# Designing a minibinder against a bacterial HU family DNA-binding protein

The surface covered by the binder consists of a target helix bearing both acidic and hydrophobic side chains, together with nearby loops and a short stretch of strand. The target is a bacterial DNA-binding protein of the HU family, and the binder is a helical minibinder of 80 residues.

Target sequence: MAKKPAKKKWGKPTKKAATKKTTKTKTMTAKPIKLPKKREASRPRNTQTLSYTFSEFVENVKDFCGLPKRSEAKEICEDIANFIKDSLRRGYKIPLLGLGKLYVRQSKARMGRNPQTGEMVHIPARKRVRFSAAKALKEAVL

Starting binder: SDNDEIVANVIRIFFFLIAIFMPELGREKERIKRKFEEGGANALAEVIDDMERLVRRRQPPGSSGFTELMRLVRLARKYA

Folding the sequences together gives this model.
């Protein structure tokens, strides 16, 4: 669906000053902010895996977020990735707005008994990165 | 202008990162976001100033949150 340029304006001038009653739209009224063009992700170049390379992902982020330079989009992507990694390393849970939740699941180290041999064995702590998708995301991809 | 659109886009990324990673700042972020949404191009400079004050008040210098959010503030100022 084409993105509709409704009245969505970043910081729009909420008055009717931009509509034309008699007004010179060039005087003291707040300037309407242009709506961005419709944005679509480019297809991954690898048609067999349909996986973006990091470079392709960064280019799509630049275009979707309306950033002027690929290098600036790359820095933002890298900052986000590092923040996620550091947060997970510290055991924090990360809600990804509308997508779900990233977290680390951990079992504690313990002693257990091998039921076949009767020997006590050390069962080490295990950590796994998990993603729990939100219902809205699961429904959006149906 | 093209610069105003760039600034607005950087500001949207700032709000997005706070919503995702720093929900404890949500009330303060929503106050700034309301200024951004209501003020149009004329409010952008004030919004950027508000963004910087929020970061400096709530994030210790040298923290990863300070560094990442201040990068966005500086990027917005670059095009403002």
């Amino acid at each position: 669906m084409a993105k509709k340029p409704a009245k969505k304006k970043w910081g729009k001038p909420t008055k009717k000053a931009a509509t034309k009653k008699t007004t010179k739209t060039k005087t003291m009224t707040a300037k309407p902010i242009k709506l961005p063009k419709k944005r679509e992700a480019s297809r991954p170049r690898n048609t067999q895996t349909l996986s973006y390379t990091f470079s392709e992902f960064v280019e799509n982020v630049k275009d979707f977020c309306g950033l002027p330079k690929r290098s600036e989009a790359k820095e933002i992507c890298e900052d986000i990735a590092n923040f996620i990694k550091d947060s997970l390393r510290r055991g924090y849970k990360i809600p990804l707005l509308g997508l779900g939740k990233l977290y680390v699941r951990q079992s504690k180290a313990r002693m257990g008994r091998n039921p076949q041999t009767g020997e006590m064995v050390h069962i080490p702590a295990r950590k796994r990165v998990r993603f729990s998708a939100a219902k809205a995301l699961k429904e959006a991809v149906l | 202008s093209d610069n105003d659109e760039i600034v607005a886009n950087v500001i949207r990324i700032f709000f997005f990162l706070i919503a995702i990673f720093m929900p404890e700042l949500g009330r303060e972020k929503e106050r700034i976001k309301r200024k951004f949404e209501e003020g149009g191009a004329n409010a952008l400079a004030e919004v950027i100033d508000d963004m910087e004050r929020l970061v400096r008040r709530r994030q210790p210098p040298g923290s990863s949150g300070f560094t990442e959010l201040m990068r966005l503030v500086r990027l917005a100022r670059k095009y403002a």

All structures and binding effects here are computed predictions, not measurements. Each variant is made from the incumbent, the best design so far, and compared with it. Mutated positions belong to the binder, and target residues are identified as such.

## Variant 1: M to F at position 22, S to P at position 64

What do an aromatic loop residue and a proline in helix 4 do?

Result: The variant is superior by the score and becomes the incumbent. The starting design has no reliable placement on the target. Now F22 rests against target F83, which P64 grazes. Contact between the aromatic rings plausibly helps, but neither mutation is tested alone.

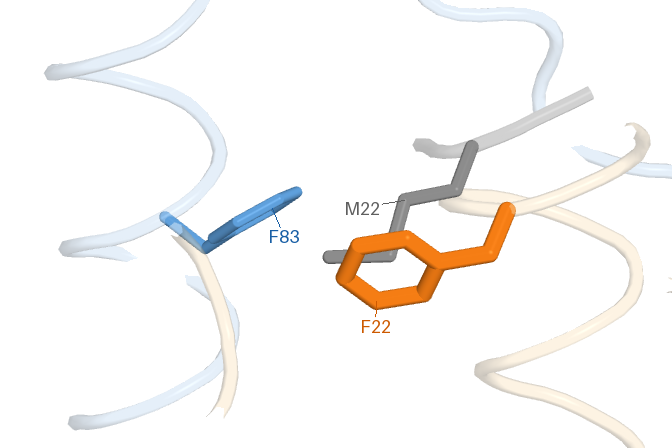
M to F at position 22 beside target F83, with the old side chain gray, the new one orange and the target blue. The close-ups each come from a single predicted structure, whose polar contacts are dashed; the text counts only contacts that most of the models share.

## Variant 2: E to S at position 37

Does a small, neutral side chain in helix 2 matter?

Result: The score is about level, and the incumbent stays. E37 only brushes target W10, and serine makes no lasting contact. Elsewhere, binder R12 and I13 reach target P36 and C65, respectively, without evident benefit.

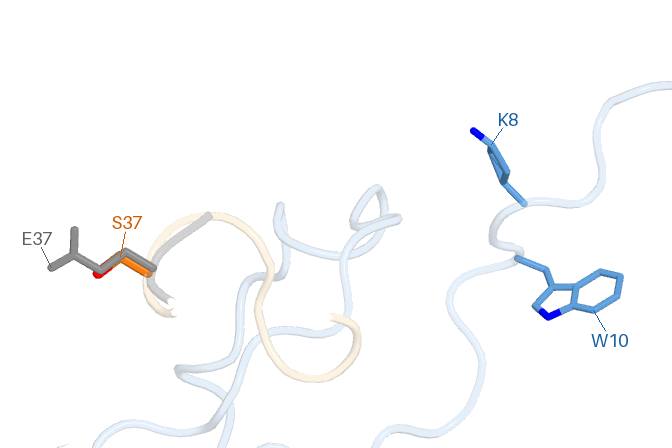
E to S at position 37, with target K8 and W10.

## Variant 3: E to N at position 5

How does a shorter, uncharged residue fare early in helix 1?

Result: It is inferior by the score. E5 lies against target I33 and K34, whereas asparagine hardly reaches them, and binder R71 loses its packing against target E75. The shorter reach may explain the decline.

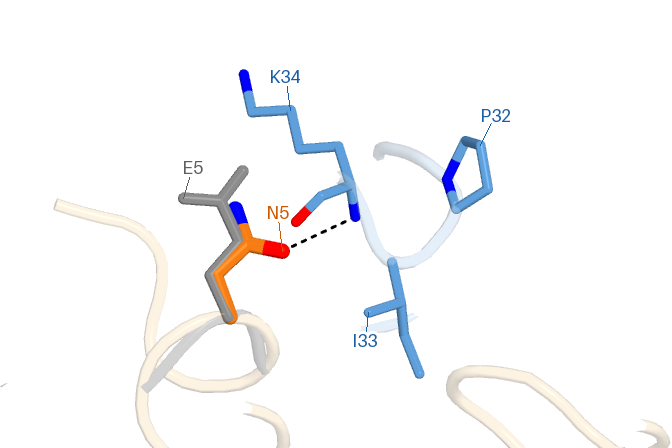
E to N at position 5 near target P32, I33 and K34, with the old binder laid onto the new pose.

## Variant 4: E to Y at position 37, E to N at position 68

What follows from replacing acids in helices 2 and 4?

Result: The variant roughly ties with the incumbent and is not kept. Y37 finds no steady partner. N68 removes a negative charge beside target D79, stays against that residue and hydrogen-bonds to the backbone of target I80. These changes and some added packing elsewhere look favorable, so the contacts do not explain the tie.

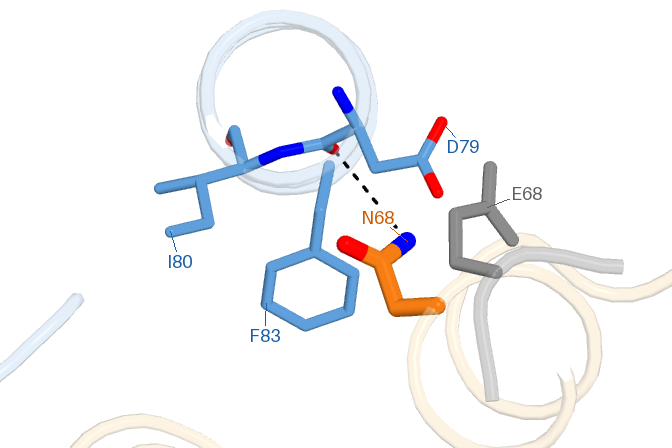
E to N at position 68, with target D79, I80 and F83.

## Variant 5: F to M at position 21, E to D at position 37

What happens with a flexible side chain in helix 1 and a shorter acid in helix 2?

Result: By the score, this pair is inferior. F21 nestles among target I80, F83, I84 and I94, while methionine keeps only F83. D37 has no stable contact, and binder R71 stops packing against target E75. Since other replacements at position 37 appear tolerated, losing the ring is the likelier cause.

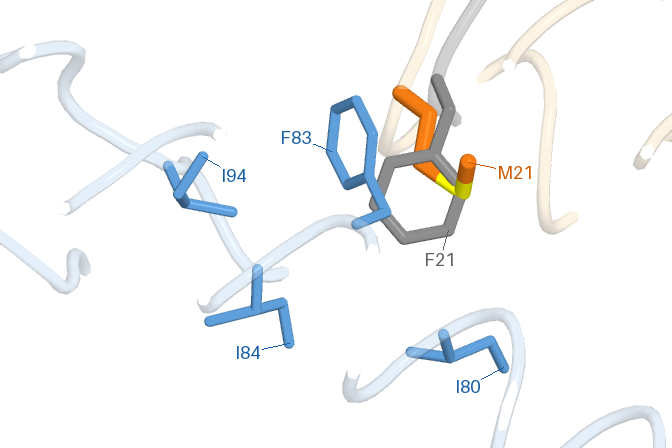
F to M at position 21, with target I80, F83, I84 and I94.

## Variant 6: N to H at position 9

How does an imidazole ring compare with an amide in helix 1?

Result: Histidine is far inferior by the score. N9 sits against target P36 and G66 and hydrogen-bonds to the G66 backbone. With histidine, the binder cannot be placed confidently. Backbone hydrogen bonds demand precise geometry, which the larger ring may fail to supply.

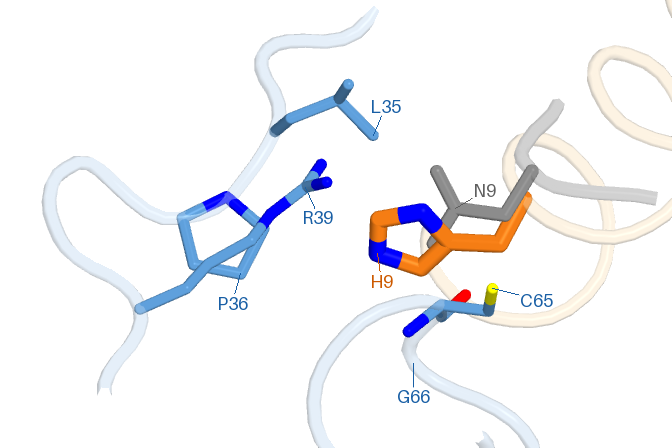
N to H at position 9, with target P36, C65 and G66.

## Variant 7: Y to I at position 79

What does a branched aliphatic residue do near the end of helix 4?

Result: The score rates it far inferior. Y79 lies against target P68 and E72 and hydrogen-bonds to E72, while the variant has no dependable pose. Isoleucine lacks both the ring and the hydroxyl, and either loss could matter.

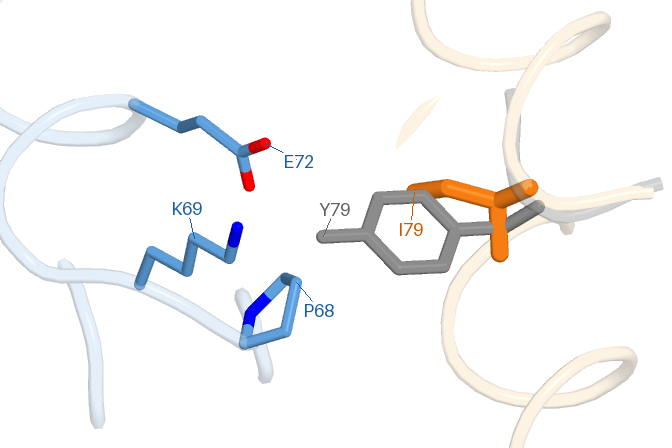
Y to I at position 79 near target P68, K69 and E72, with the variant laid onto the earlier pose.

## Variant 8: F to Y at position 22, L to G at position 44

What comes of adding a hydroxyl in the loop and removing a side chain from helix 3?

Result: The variant is inferior by the score. In the incumbent, F22 contacts target F83 and L44 contacts target I33; afterward, the binder's placement is uncertain. The hydroxyl may suit a hydrophobic contact poorly, or glycine may loosen the helix, and the effects cannot be separated.

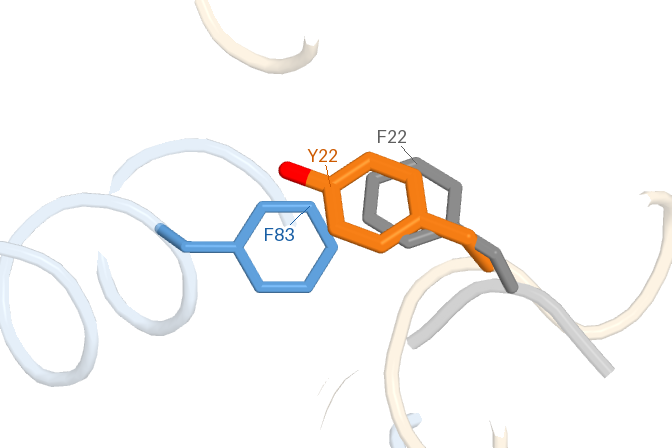
F to Y at position 22, with target F83.

## Variant 9: E to V at position 37, G to M at position 40

How do hydrophobic residues fare in helix 2 and the following loop?

Result: Together they are far inferior by the score. E37 skims target W10, and G40 skims target W10, A30, K31 and I33. Such light contacts do not explain why the variant lacks a credible pose. Possibly the loop needs glycine's flexibility or small size, though a cost from valine is not excluded.

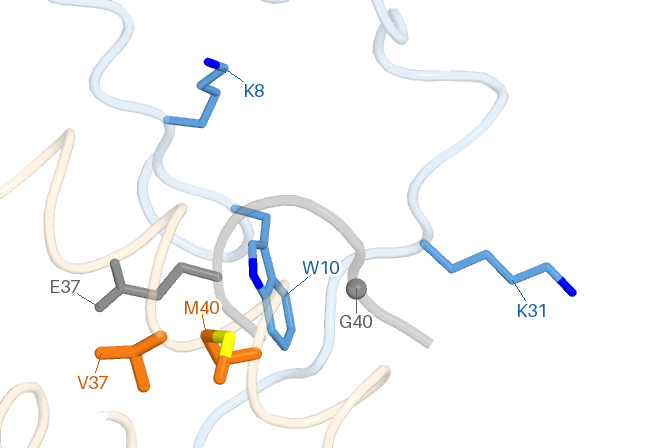
G to M at position 40 and E to V at position 37 near target K8, W10 and K31, with the variant laid onto the earlier pose.

## Variant 10: I to Q at position 20

What does a polar side chain do late in helix 1?

Result: Glutamine is superior by the score and is carried forward. I20 contacts target L96 and L97, while Q20 keeps only L97. Binder I13 gains target C65, binder F16 gains target L97, and binder E68's charge no longer sits close to target D79, although binder F21 loses target I84. The benefit may come from this resettling of the interface.

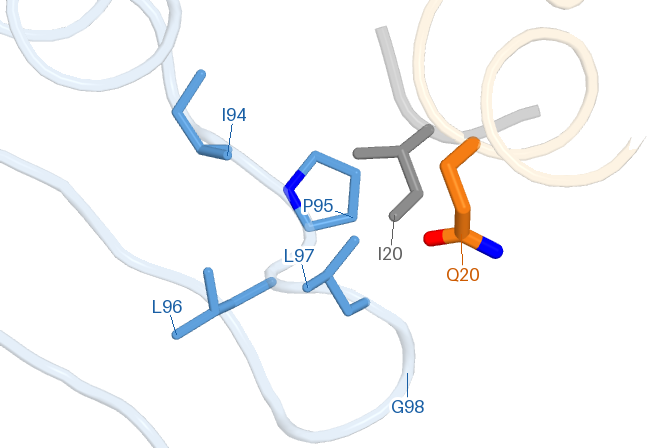
I to Q at position 20, with target L96, L97 and G98.

## Variant 11: N to G at position 9, N to D at position 42

What follows when asparagines in helices 1 and 3 are replaced?

Result: This variant is far inferior by the score. In the incumbent, N9 bonds to the backbone of target G66, while N42 only brushes target M28, T29 and A30. No reliable pose remains. Glycine cannot supply that side-chain hydrogen bond, making it the likelier cause, though the new charge may contribute.

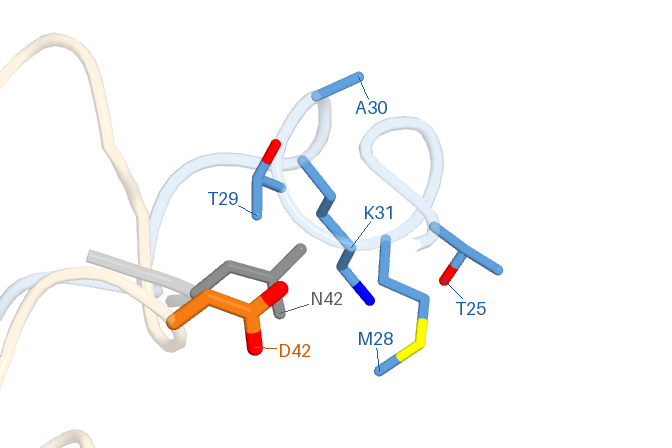
N to D at position 42, with target M28, T29 and A30.

## Variant 12: N to G at position 9, Q to L at position 20

How do glycine and leucine fare together in helix 1?

Result: By the score, they are far inferior. The incumbent holds target G66 through N9 and target L97 through Q20, but the variant has no convincing placement. Leucine's share is unknown. Still, every variant that replaces N9 falls sharply, suggesting that its hydrogen bond matters.

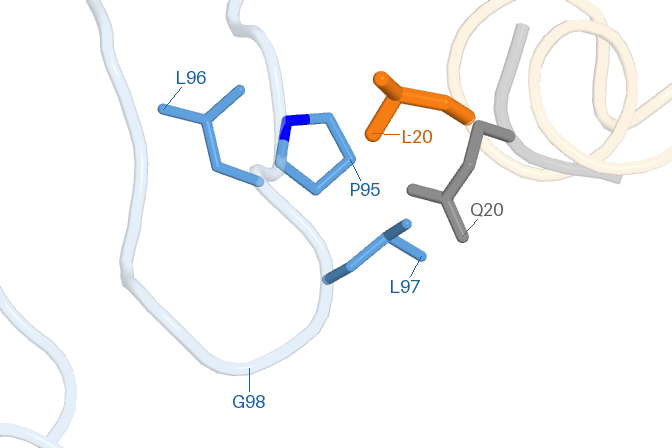
Q to L at position 20, with target L96, L97 and G98.

## Variant 13: R to K at position 71

Does the kind of positive side chain in helix 4 matter?

Result: Lysine is far inferior by the score. R71 packs against target E75 and D79 and forms salt bridges with both. Lysine retains the bridges but loses the packing against D79, and the pose shifts. Charge alone seems insufficient; arginine's broad, flat guanidinium group may span these acids better.

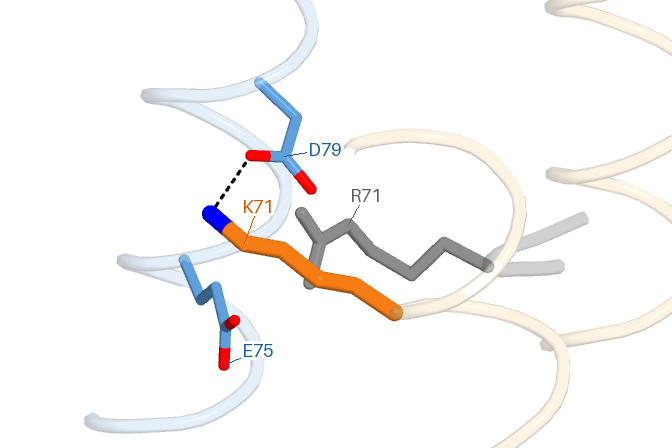
R to K at position 71, with target E75 and D79.

## Variant 14: E to L at position 68

What happens when an acid in helix 4 becomes hydrophobic?

Result: The variant is far superior by the score and takes over as incumbent. E68 contacts only target D79, whereas leucine also reaches target I80. Binder F21 regains target I84, binder P64 meets target D86, and binder R71 meets target I76. Asparagine also removed the charge in variant 4, alongside another mutation, without benefit, so hydrophobic packing probably drives the gain.

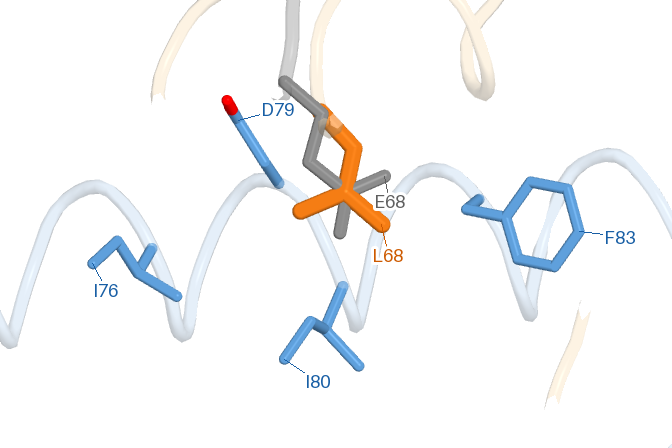
E to L at position 68, with target I76, D79, I80 and F83.

## Variant 15: F to R at position 21, P to K at position 64

What do positive charges do at these sites in helices 1 and 4?

Result: The pair proves far inferior by the score. F21 contacts target I80, F83, I84, I94 and L97, and P64 contacts target F83 and D86. The variant cannot be positioned reliably. Burying arginine among hydrophobic residues is probably costly, although lysine may share the blame.

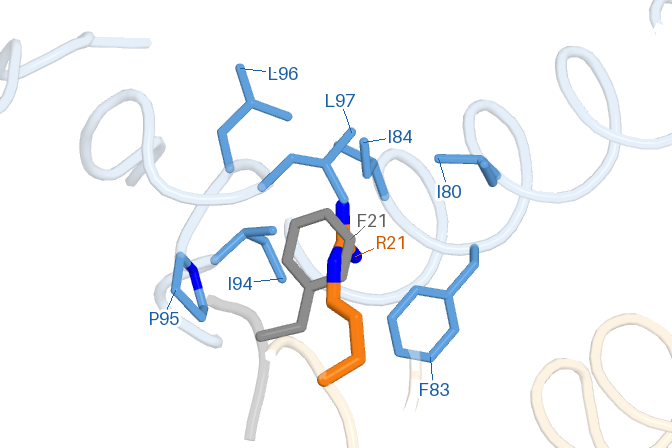
F to R at position 21, with target I80, F83, I84, I94 and L97.

## Variant 16: D to E at position 2, E to Y at position 5

How does the start of helix 1 respond to larger side chains?

Result: The score is essentially unchanged, so the incumbent stands. Neither acid at position 2 holds a target contact. E5 now only grazes target K31, P32 and K34, while tyrosine rests against target K34 and P36, and binder N9 adds packing against target G66. The extra contact brings no clear predicted advantage.

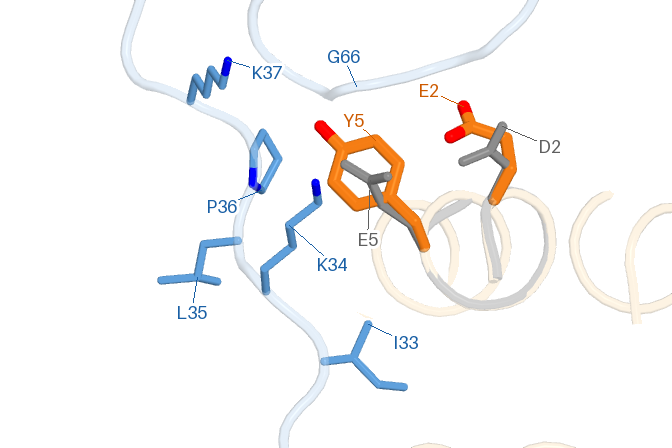
E to Y at position 5 and D to E at position 2, with target K34, P36 and G66 and the old binder laid onto the new pose.

## Variant 17: G to Y at position 65

What does an aromatic ring do in place of glycine in helix 4?

Result: Tyrosine is inferior by the score. G65 scarcely meets target F83, and Y65 packs against it, but binder F21 loses target I84. The added bulk may keep F21 from seating fully.

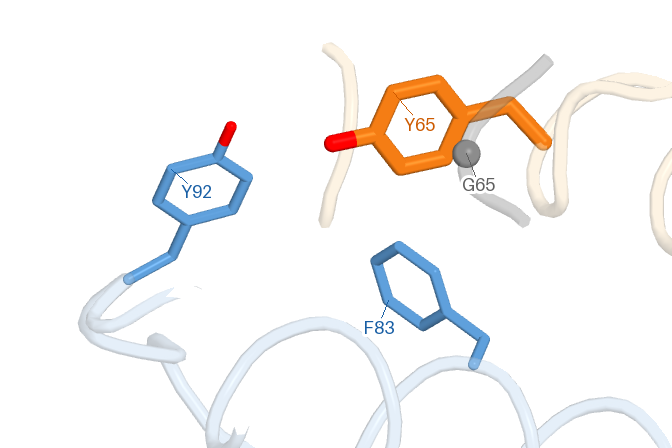
G to Y at position 65, with target F83 and Y92.

## The final design

The best design overall is variant 14, far superior to the start by the score and with a confidently predicted interface. It carries I to Q at position 20, M to F at position 22, S to P at position 64 and E to L at position 68.

Final binder: SDNDEIVANVIRIFFFLIAQFFPELGREKERIKRKFEEGGANALAEVIDDMERLVRRRQPPGSPGFTLLMRLVRLARKYA

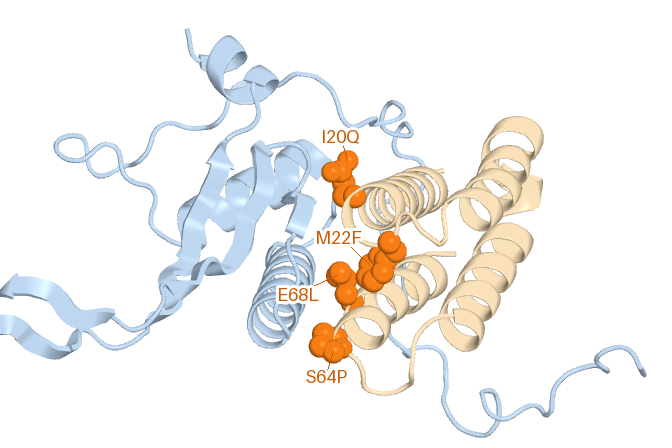
The final complex, with the target pale blue, the binder pale orange and side chains that differ from the start as orange spheres.

## What this target wants from a binder

The predictions favor hydrophobic cover for the patch around target I80 and F83: phenylalanine at binder position 21, leucine at 68, and the jointly introduced F22 and P64. Binder I6, I13, F16, L17, L72 and L75 extend the modelled packing, though none is varied here.

Around that patch, they favor specific polar partners: asparagine at 9 for the backbone of target G66, arginine at 71 for target E75 and D79, and tyrosine at 79 for target P68 and E72. Glutamine at 20 contacts target L97 and, in the final model, hydrogen-bonds to the backbone of target G98.

The predictions argue against replacing binder N9, F21, R71 or Y79, shortening position 5 to asparagine, or putting tyrosine at 65. Paired mutations also suggest caution at binder G40 and L44, while positions 2 and 37 appear tolerant. Added contacts alone do not ensure stronger predicted binding, especially when they come at the expense of existing ones.